# Side-chain changes in a nanobody against ribosomal protein eS17

The target is small ribosomal subunit protein eS17 from Methanopyrus kandleri.

Target sequence: MGKVRPTFVKRPAREIVEKYEEYLTTDFEHNKKVVEIVARPKTKKLRNMIAGYVTHLMRLKERQREEGTE

Starting nanobody, numbered sequentially along its chain: QVQLQESGGGLVQAGGSLRLSCTTSGFTSNNYVLSWFRQAPGEEREFVGEILAGIGLTRYADSVKGRFTISRDNAKNTFYLQMNSLKTEDTAVYYCARPKPLGGNRDDPASYDPWGQGTQVTVSS

A model of the two together, with the target as the first chain:
Amino acid sequence: MGKVRPTFVKRPAREIVEKYEEYLTTDFEHNKKVVEIVARPKTKKLRNMIAGYVTHLMRLKERQREEGTE
Amino acid sequence: QVQLQESGGGLVQAGGSLRLSCTTSGFTSNNYVLSWFRQAPGEEREFVGEILAGIGLTRYADSVKGRFTISRDNAKNTFYLQMNSLKTEDTAVYYCARPKPLGGNRDDPASYDPWGQGTQVTVSS
């Protein structure tokens, strides 16, 4: 049973990963800077929430790649 | 209020180098994407590259990768496009532009506002 995040966080995060994956890593502090630049969120709290989910998605992608499923 | 102005275009021989400038004004943040496009006669505007201002990460179209470099002078709000090993197919009007936030495809000119007026680059053989 996973943690549920609001749509106003998840949708932008998925879009950022789709469009800007080449700039993203598994490091939250790095991803936070990228999110600020490409999405220009209105508040630091929203930025951090989006960056957190972006980082979560990137860690999932990295785990899948390491398992050699492709 | 936000304005972009390109400069530095001209005539150069194939194999040569040229540096374009994009001067920015009216921006209230140092954290944004700045992109370069080019348009040959009779063609649509083509994405050349982008820089994420503030962290300096860049992306380039395959046709210019390894030959063109985007950089920034933070003190003067100026971006540069350094073009090396120029080919005749690089002949075009070059534009700088700022993308709308999360609005559309990054390679699509409709996703950008504002645009500069352009500077002509002509590469002779």
């Amino acid at each position: 049973m996973g943690k549920v995040r609001p749509t106003f966080v998840k949708r932008p995060a998925r879009e950022i990963v789709e469009k800007y994956e080449e700039y993203l890593t598994t490091d939250f502090e790095h991803n936070k800077k990228v999110v600020e630049i490409v999405a220009r969120p209105k508040t630091k709290k929203l930025r951090n929430m989006i960056a957190g989910y972006v980082t979560h998605l990137m860690r999932l992608k990295e785990r899948q790649r390491e398992e050699g499923t492709e | 209020q936000v304005q972009l102005q390109e400069s530095g275009g001209g005539l150069v021989q194939a194999g040569g180098s040229l540096r374009l400038s994009c001067t920015t004004s009216g921006f209230t943040s140092n954290n944004y994407v700045l992109s370069w496009f080019r348009q040959a006669p009779g063609e649509e505007r083509e994405f050349v590259g982008e820089i994420l201002a503030g962290i300096g990460l860049t992306r380039y179209a395959d046709s210019v990768k390894g030959r063109f470099t985007i950089s920034r002078d933070n003190a003067k709000n100026t971006f540069y496009l350094q073009m090396n090993s120029l080919k005749t197919e690089d002949t075009a009007v070059y534009y700088c532009a700022r993308p709308k936030p999360l609005g559309g495809n990054r390679d699509d000119p409709a996703s950008y506002d504002p645009w500069g007026q352009g500077t002509q680059v002509t590469v002779s053989s």

All structures and binding effects described here are predicted by computation, and none has been measured.

1. The first mutant, Glu50Ile with Leu57Val, comes out far behind the starting design in the prediction. Both original CDR2 residues meet target Tyr23, Glu50 through a hydrogen bond and Leu57 through packing. Isoleucine cannot make that bond and valine has less reach, which may explain why no reliable binding mode emerges. The starting design remains the incumbent, the best so far.

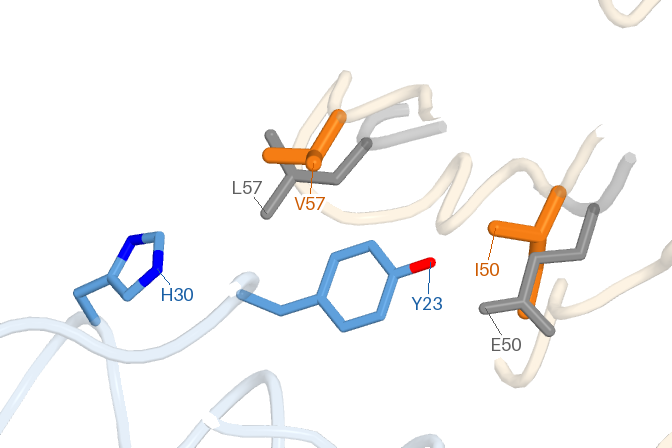
Leu57Val and Glu50Ile near target Tyr23 and His30, with old side chains gray, new ones orange and target residues blue. Only one of the repeated predictions is pictured each time, with dashes for its possible hydrogen bonds; some don't hold up in repeat predictions, and the text doesn't count them.

2. With Asn31Met, Tyr32Ile, Glu50Val and Gly103Glu, predicted affinity falls sharply. The mutant cannot be placed with confidence. Binder positions 31, 32 and 103 only graze the target in the incumbent, so suspicion again rests on losing the Glu50 bond to target Tyr23.

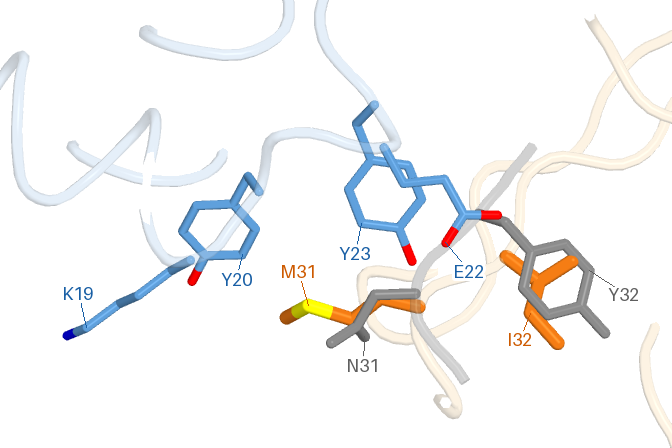
Asn31Met and Tyr32Ile, overlaid in the mutant's pose, with target Lys19, Tyr20, Glu22 and Tyr23.

3. Val33Met with Thr58Glu is computed to be favorable, and both changes carry forward. In CDR1, Val33 scarcely reaches target Ile37 and Val38, whereas the longer methionine rests against target Tyr20. Binder Asn31, Pro101 and Leu102 also gain packing. Position 58 stays peripheral, so better hydrophobic filling at 33 is plausible, though not tested alone.

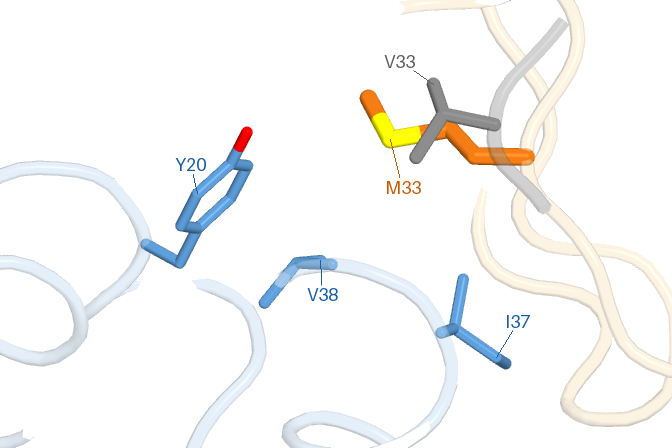
Val33Met with target Tyr20, Ile37 and Val38.

4. Leu52Tyr, Arg59Ile, Lys100Gln and Leu102Trp together are computed to be strongly unfavorable. In the incumbent, Leu52 lies against target Tyr23 and Ile37, while Leu102 nestles among target Pro12, Ile16, Val38 and Ala39. Aromatic rings may be too bulky for these sites, but the mutant yields no dependable structure to show it.

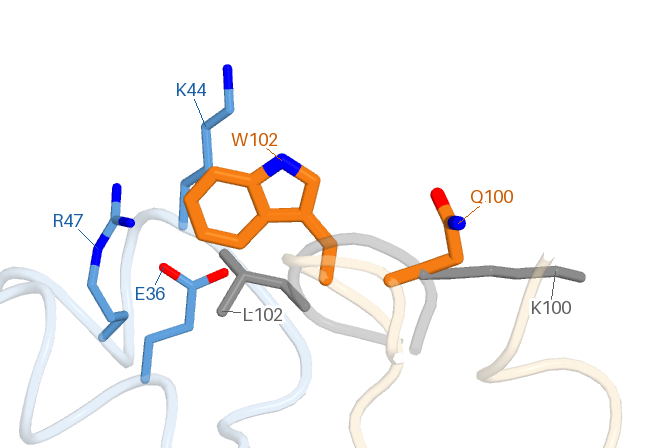
Leu102Trp and Lys100Gln, overlaid in the mutant's pose, with target Glu36, Lys44 and Arg47.

5. Pro101Trp with Arg106Tyr comes out far behind in the prediction. Tryptophan covers target Ala39 and Arg40, as proline does. Tyrosine, however, gives up the CDR3 arginine's salt bridge to target Glu22, its hydrogen bond to the target Lys19 backbone and its packing against target Tyr20. That seems the likelier cost, although contacts around target Arg40 also rearrange.

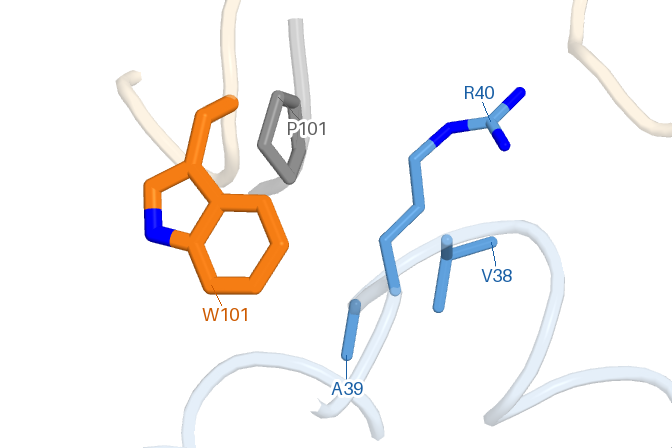
Pro101Trp with target Val38, Ala39 and Arg40.

6. For Arg98Lys with Arg106Met, predicted affinity falls steeply. Binder Arg98 lies against target Arg40 despite their like charges, while lysine finds no lasting partner. The nanobody shifts, bringing its Met106 to target Thr25 and His30. This again suggests that an uncharged residue cannot replace Arg106 as an anchor.

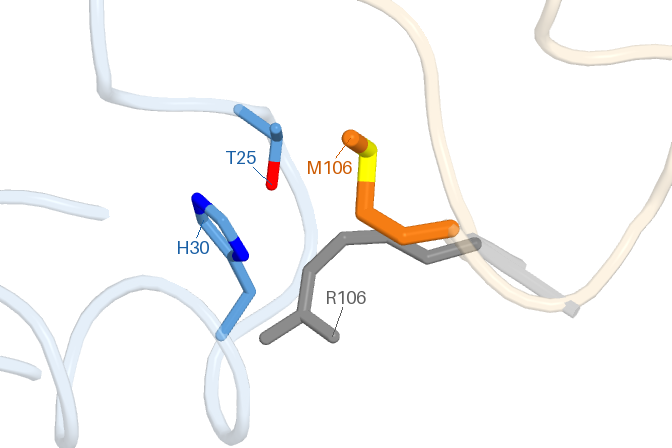
Arg106Met, overlaid in the mutant's pose, with target Thr25 and His30.

7. Pro99Arg with Pro101Gly comes out ahead in the prediction and becomes the incumbent. Position 99 trades a backbone hydrogen bond to target Arg40 for a hydrogen bond to target Tyr20, despite approaching the target's positive Lys19. Gly101 gives up packing against target Ala39 and Arg40, while binder Asn31 gains a hydrogen bond to target Glu36. Removing the rigid prolines may let CDR3 settle differently.

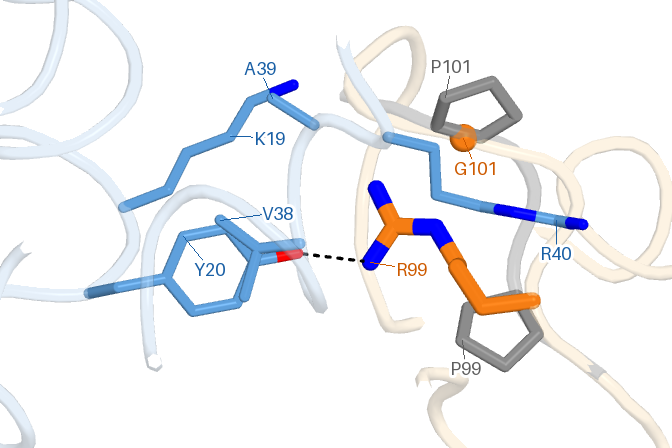
Pro99Arg and Pro101Gly with target Lys19, Tyr20, Val38, Ala39 and Arg40.

8. The combination of Met33Ile, Leu52Tyr, Leu57Val and Arg99Ile is computed to be highly unfavorable. No trustworthy complex results. The incumbent uses positions 33 and 99 to hold target Tyr20, and 52 and 57 to hold target Tyr23, so the mutant may disturb its grip on both rings at once.

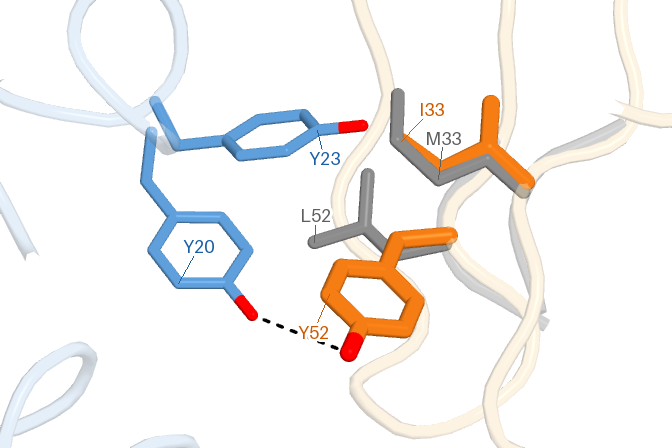
Leu52Tyr and Met33Ile, overlaid in the mutant's pose, with target Tyr20 and Tyr23.

9. Leu52Met with Gly101Leu lands far behind in the prediction, with its placement uncertain. Methionine may fit target Tyr23 and Ile37 less snugly than branched leucine. Alternatively, replacing Gly101, which only brushes target Val38, may crowd or stiffen CDR3.

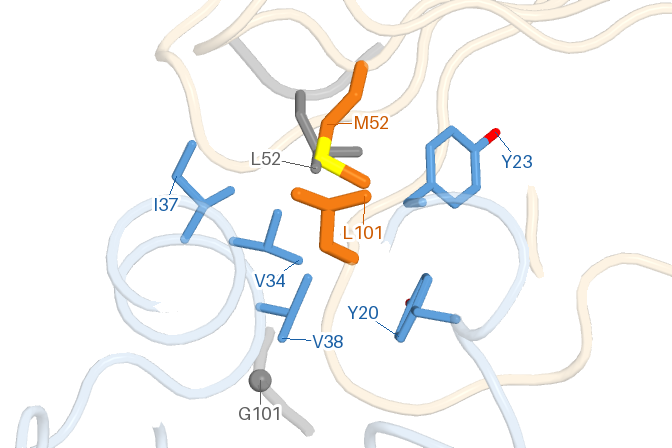
Leu52Met and Gly101Leu with target Tyr20, Tyr23, Val34, Ile37 and Val38.

10. With Met33Ile, Ile55Leu, Glu58Ala and Ala110Ser, predicted affinity rises, and all four changes are kept. Ile33 retains packing against target Tyr20 but not Val38, and Leu55 covers target Lys33, Val34 and Ile37 as isoleucine does. Ala58 stays marginal and Ser110 makes no stable contact. Binder Arg59 gains a hydrogen bond to target Tyr23, but otherwise the contacts explain little. Ile33 is evidently acceptable here, so it is unlikely to account alone for mutant 8.

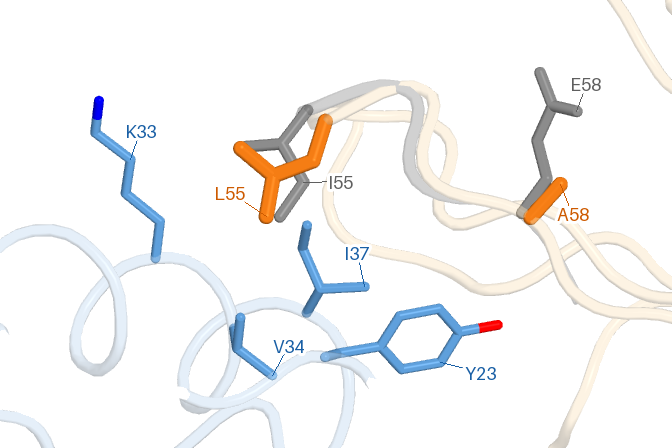
Ile55Leu and Glu58Ala with target Tyr23, Lys33, Val34 and Ile37.

11. Ala58Thr with Arg99Gly is computed to be very unfavorable. Glycine loses the arginine's hydrogen bond to target Tyr20, and relieving the repulsion from target Lys19 apparently does not compensate. Position 58 still only skims target Tyr23, but its neighbor Arg59 loses hydrogen bonds to that residue and to the target Lys19 backbone.

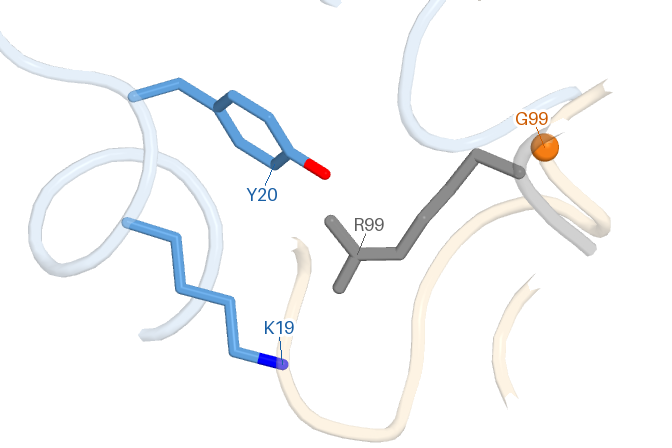
Arg99Gly with target Lys19 and Tyr20.

12. Glu50Leu with Leu102His brings a large fall in predicted affinity and leaves the binding mode unresolved. Leucine cannot reproduce the Glu50 hydrogen bond to target Tyr23. Polar histidine probably suits the largely nonpolar patch at target Pro12, Ile16 and Ala39 less well than leucine. Either change could be responsible.

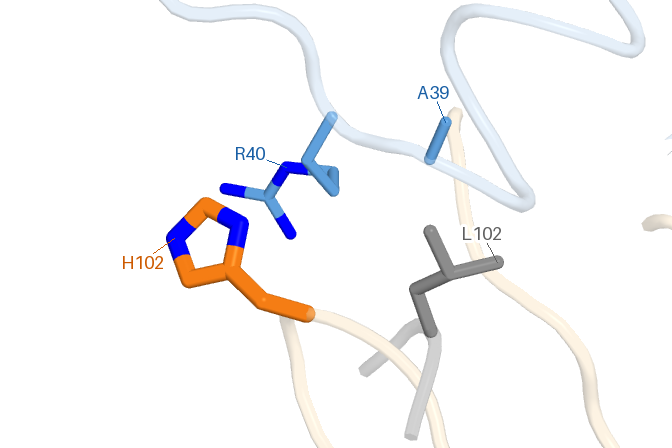
Leu102His, overlaid in the mutant's pose, with target Ala39 and Arg40.

13. Arg99Gly, now paired with Gly103Ala, comes out behind in the prediction, though by less than mutant 11. Position 103 hardly meets the target in either form. The bonds from binder Arg99 to target Tyr20 and from binder Arg59 to target Tyr23 disappear again, supporting the inference that Arg99 helps organize this region.

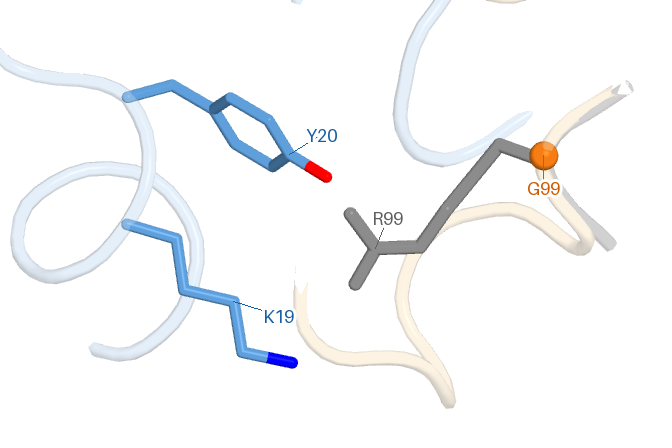
Arg99Gly beside target Lys19 and Tyr20.

14. Asn31Ser joins three reversions, Ile33Val, Leu55Ile and Gly101Pro, and the mutant is computed to be unfavorable. Ser31 lacks the hydrogen bond to target Glu36, Val33 withdraws from target Tyr20, and Ile55 no longer covers target Val34. Binder Arg59 also loses its salt bridge to target Glu22. New contacts from Ser31 and Pro101 to target Arg40 seem insufficient to offset these losses.

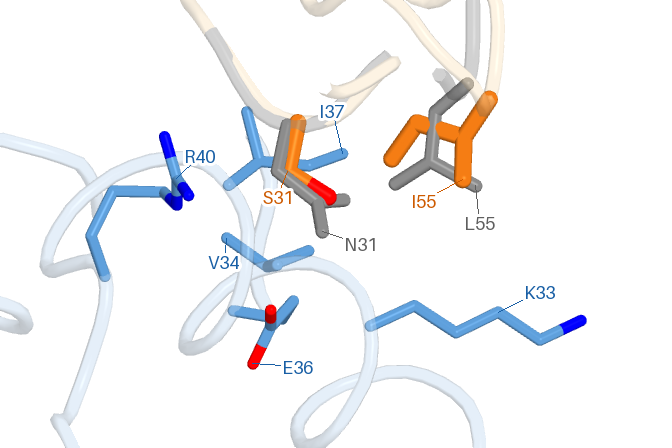
Asn31Ser and Leu55Ile with target Lys33, Val34, Glu36, Ile37 and Arg40.

15. Arg59Leu with Lys100Trp leaves predicted affinity about level, and the incumbent stays. Leu59 keeps the packing against target Glu22 and Tyr23 without arginine's salt bridge or hydrogen bonds. Trp100 leans on target Arg40 in place of a backbone hydrogen bond, while binder Leu102 loses some packing. Either the polar contacts of Arg59 matter less than they appear to, or gains elsewhere balance their loss.

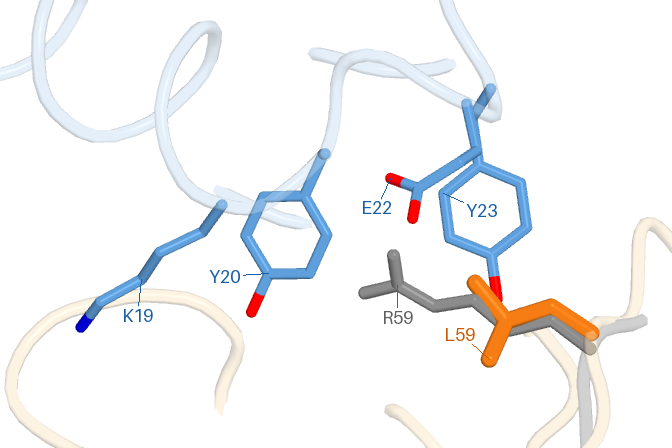
Arg59Leu with target Lys19, Tyr20, Glu22 and Tyr23.

16. Tyr32Trp, Leu52Val, Leu102Lys and Gly103Tyr put the mutant far behind in the prediction, without a credible docking position. Valine shortens the side chain facing target Tyr23 and Ile37, and lysine puts a charge where leucine meets target Pro12 and Ile16. Added bulk at the lightly engaged binder positions 32 and 103 could also contribute.

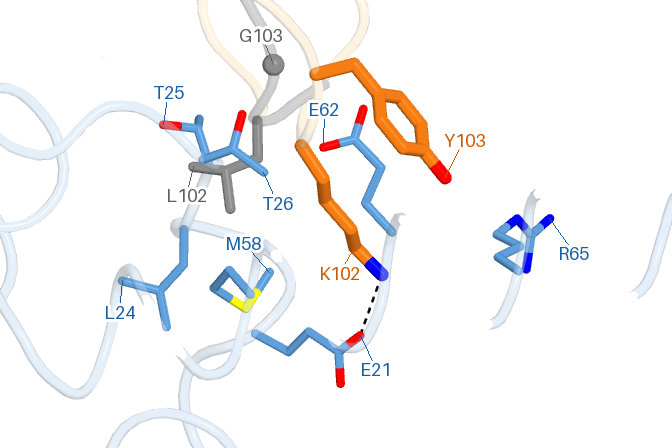
Leu102Lys and Gly103Tyr, overlaid in the mutant's pose, with target residues including Glu21, Leu24, Met58 and Glu62.

The best design overall is mutant 10, whose predicted affinity is far above that of the starting nanobody and whose interface is modelled with confidence. Relative to the start, it carries Val33Ile, Ile55Leu, Thr58Ala, Pro99Arg, Pro101Gly and Ala110Ser.

Final sequence: QVQLQESGGGLVQAGGSLRLSCTTSGFTSNNYILSWFRQAPGEEREFVGEILAGLGLARYADSVKGRFTISRDNAKNTFYLQMNSLKTEDTAVYYCARRKGLGGNRDDPSSYDPWGQGTQVTVSS

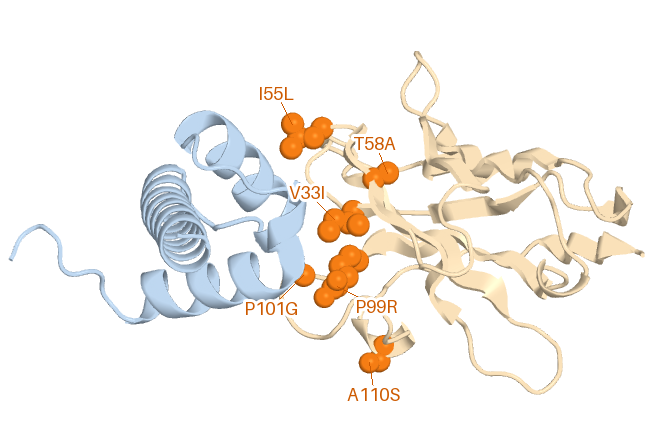
The final complex, with the target pale blue, the binder pale orange and side chains that differ from the start as orange spheres.

The predictions favor a binder that engages target Tyr20 and Tyr23 through both packing and hydrogen bonds. Around target Tyr23, that means a hydrogen-bonding glutamate at binder position 50 and leucines at 52 and 57. Around target Tyr20, it means a hydrophobic residue larger than valine at binder position 33, either isoleucine or methionine, and arginine at 99.

They also favor binder Arg106, which pairs with target Glu22 in the early designs, although that contact is not evident in the final model. Binder Leu102 suits the patch at target Pro12, Ile16 and Ala39, Leu55 covers target Val34 and Ile37, and Asn31 offers a hydrogen bond to target Glu36. Glycine at 101 works alongside Arg99, while binder positions 59 and 100 appear more tolerant.

The predictions disfavor removing the polar groups at binder positions 50 and 99, neutralizing 106, reshaping Leu52, or placing aromatic or charged residues at 102. Extra contact with target Arg40 seems a poor exchange for the hold on the tyrosines. Because every mutant combines changes, each of these single-position preferences remains an inference.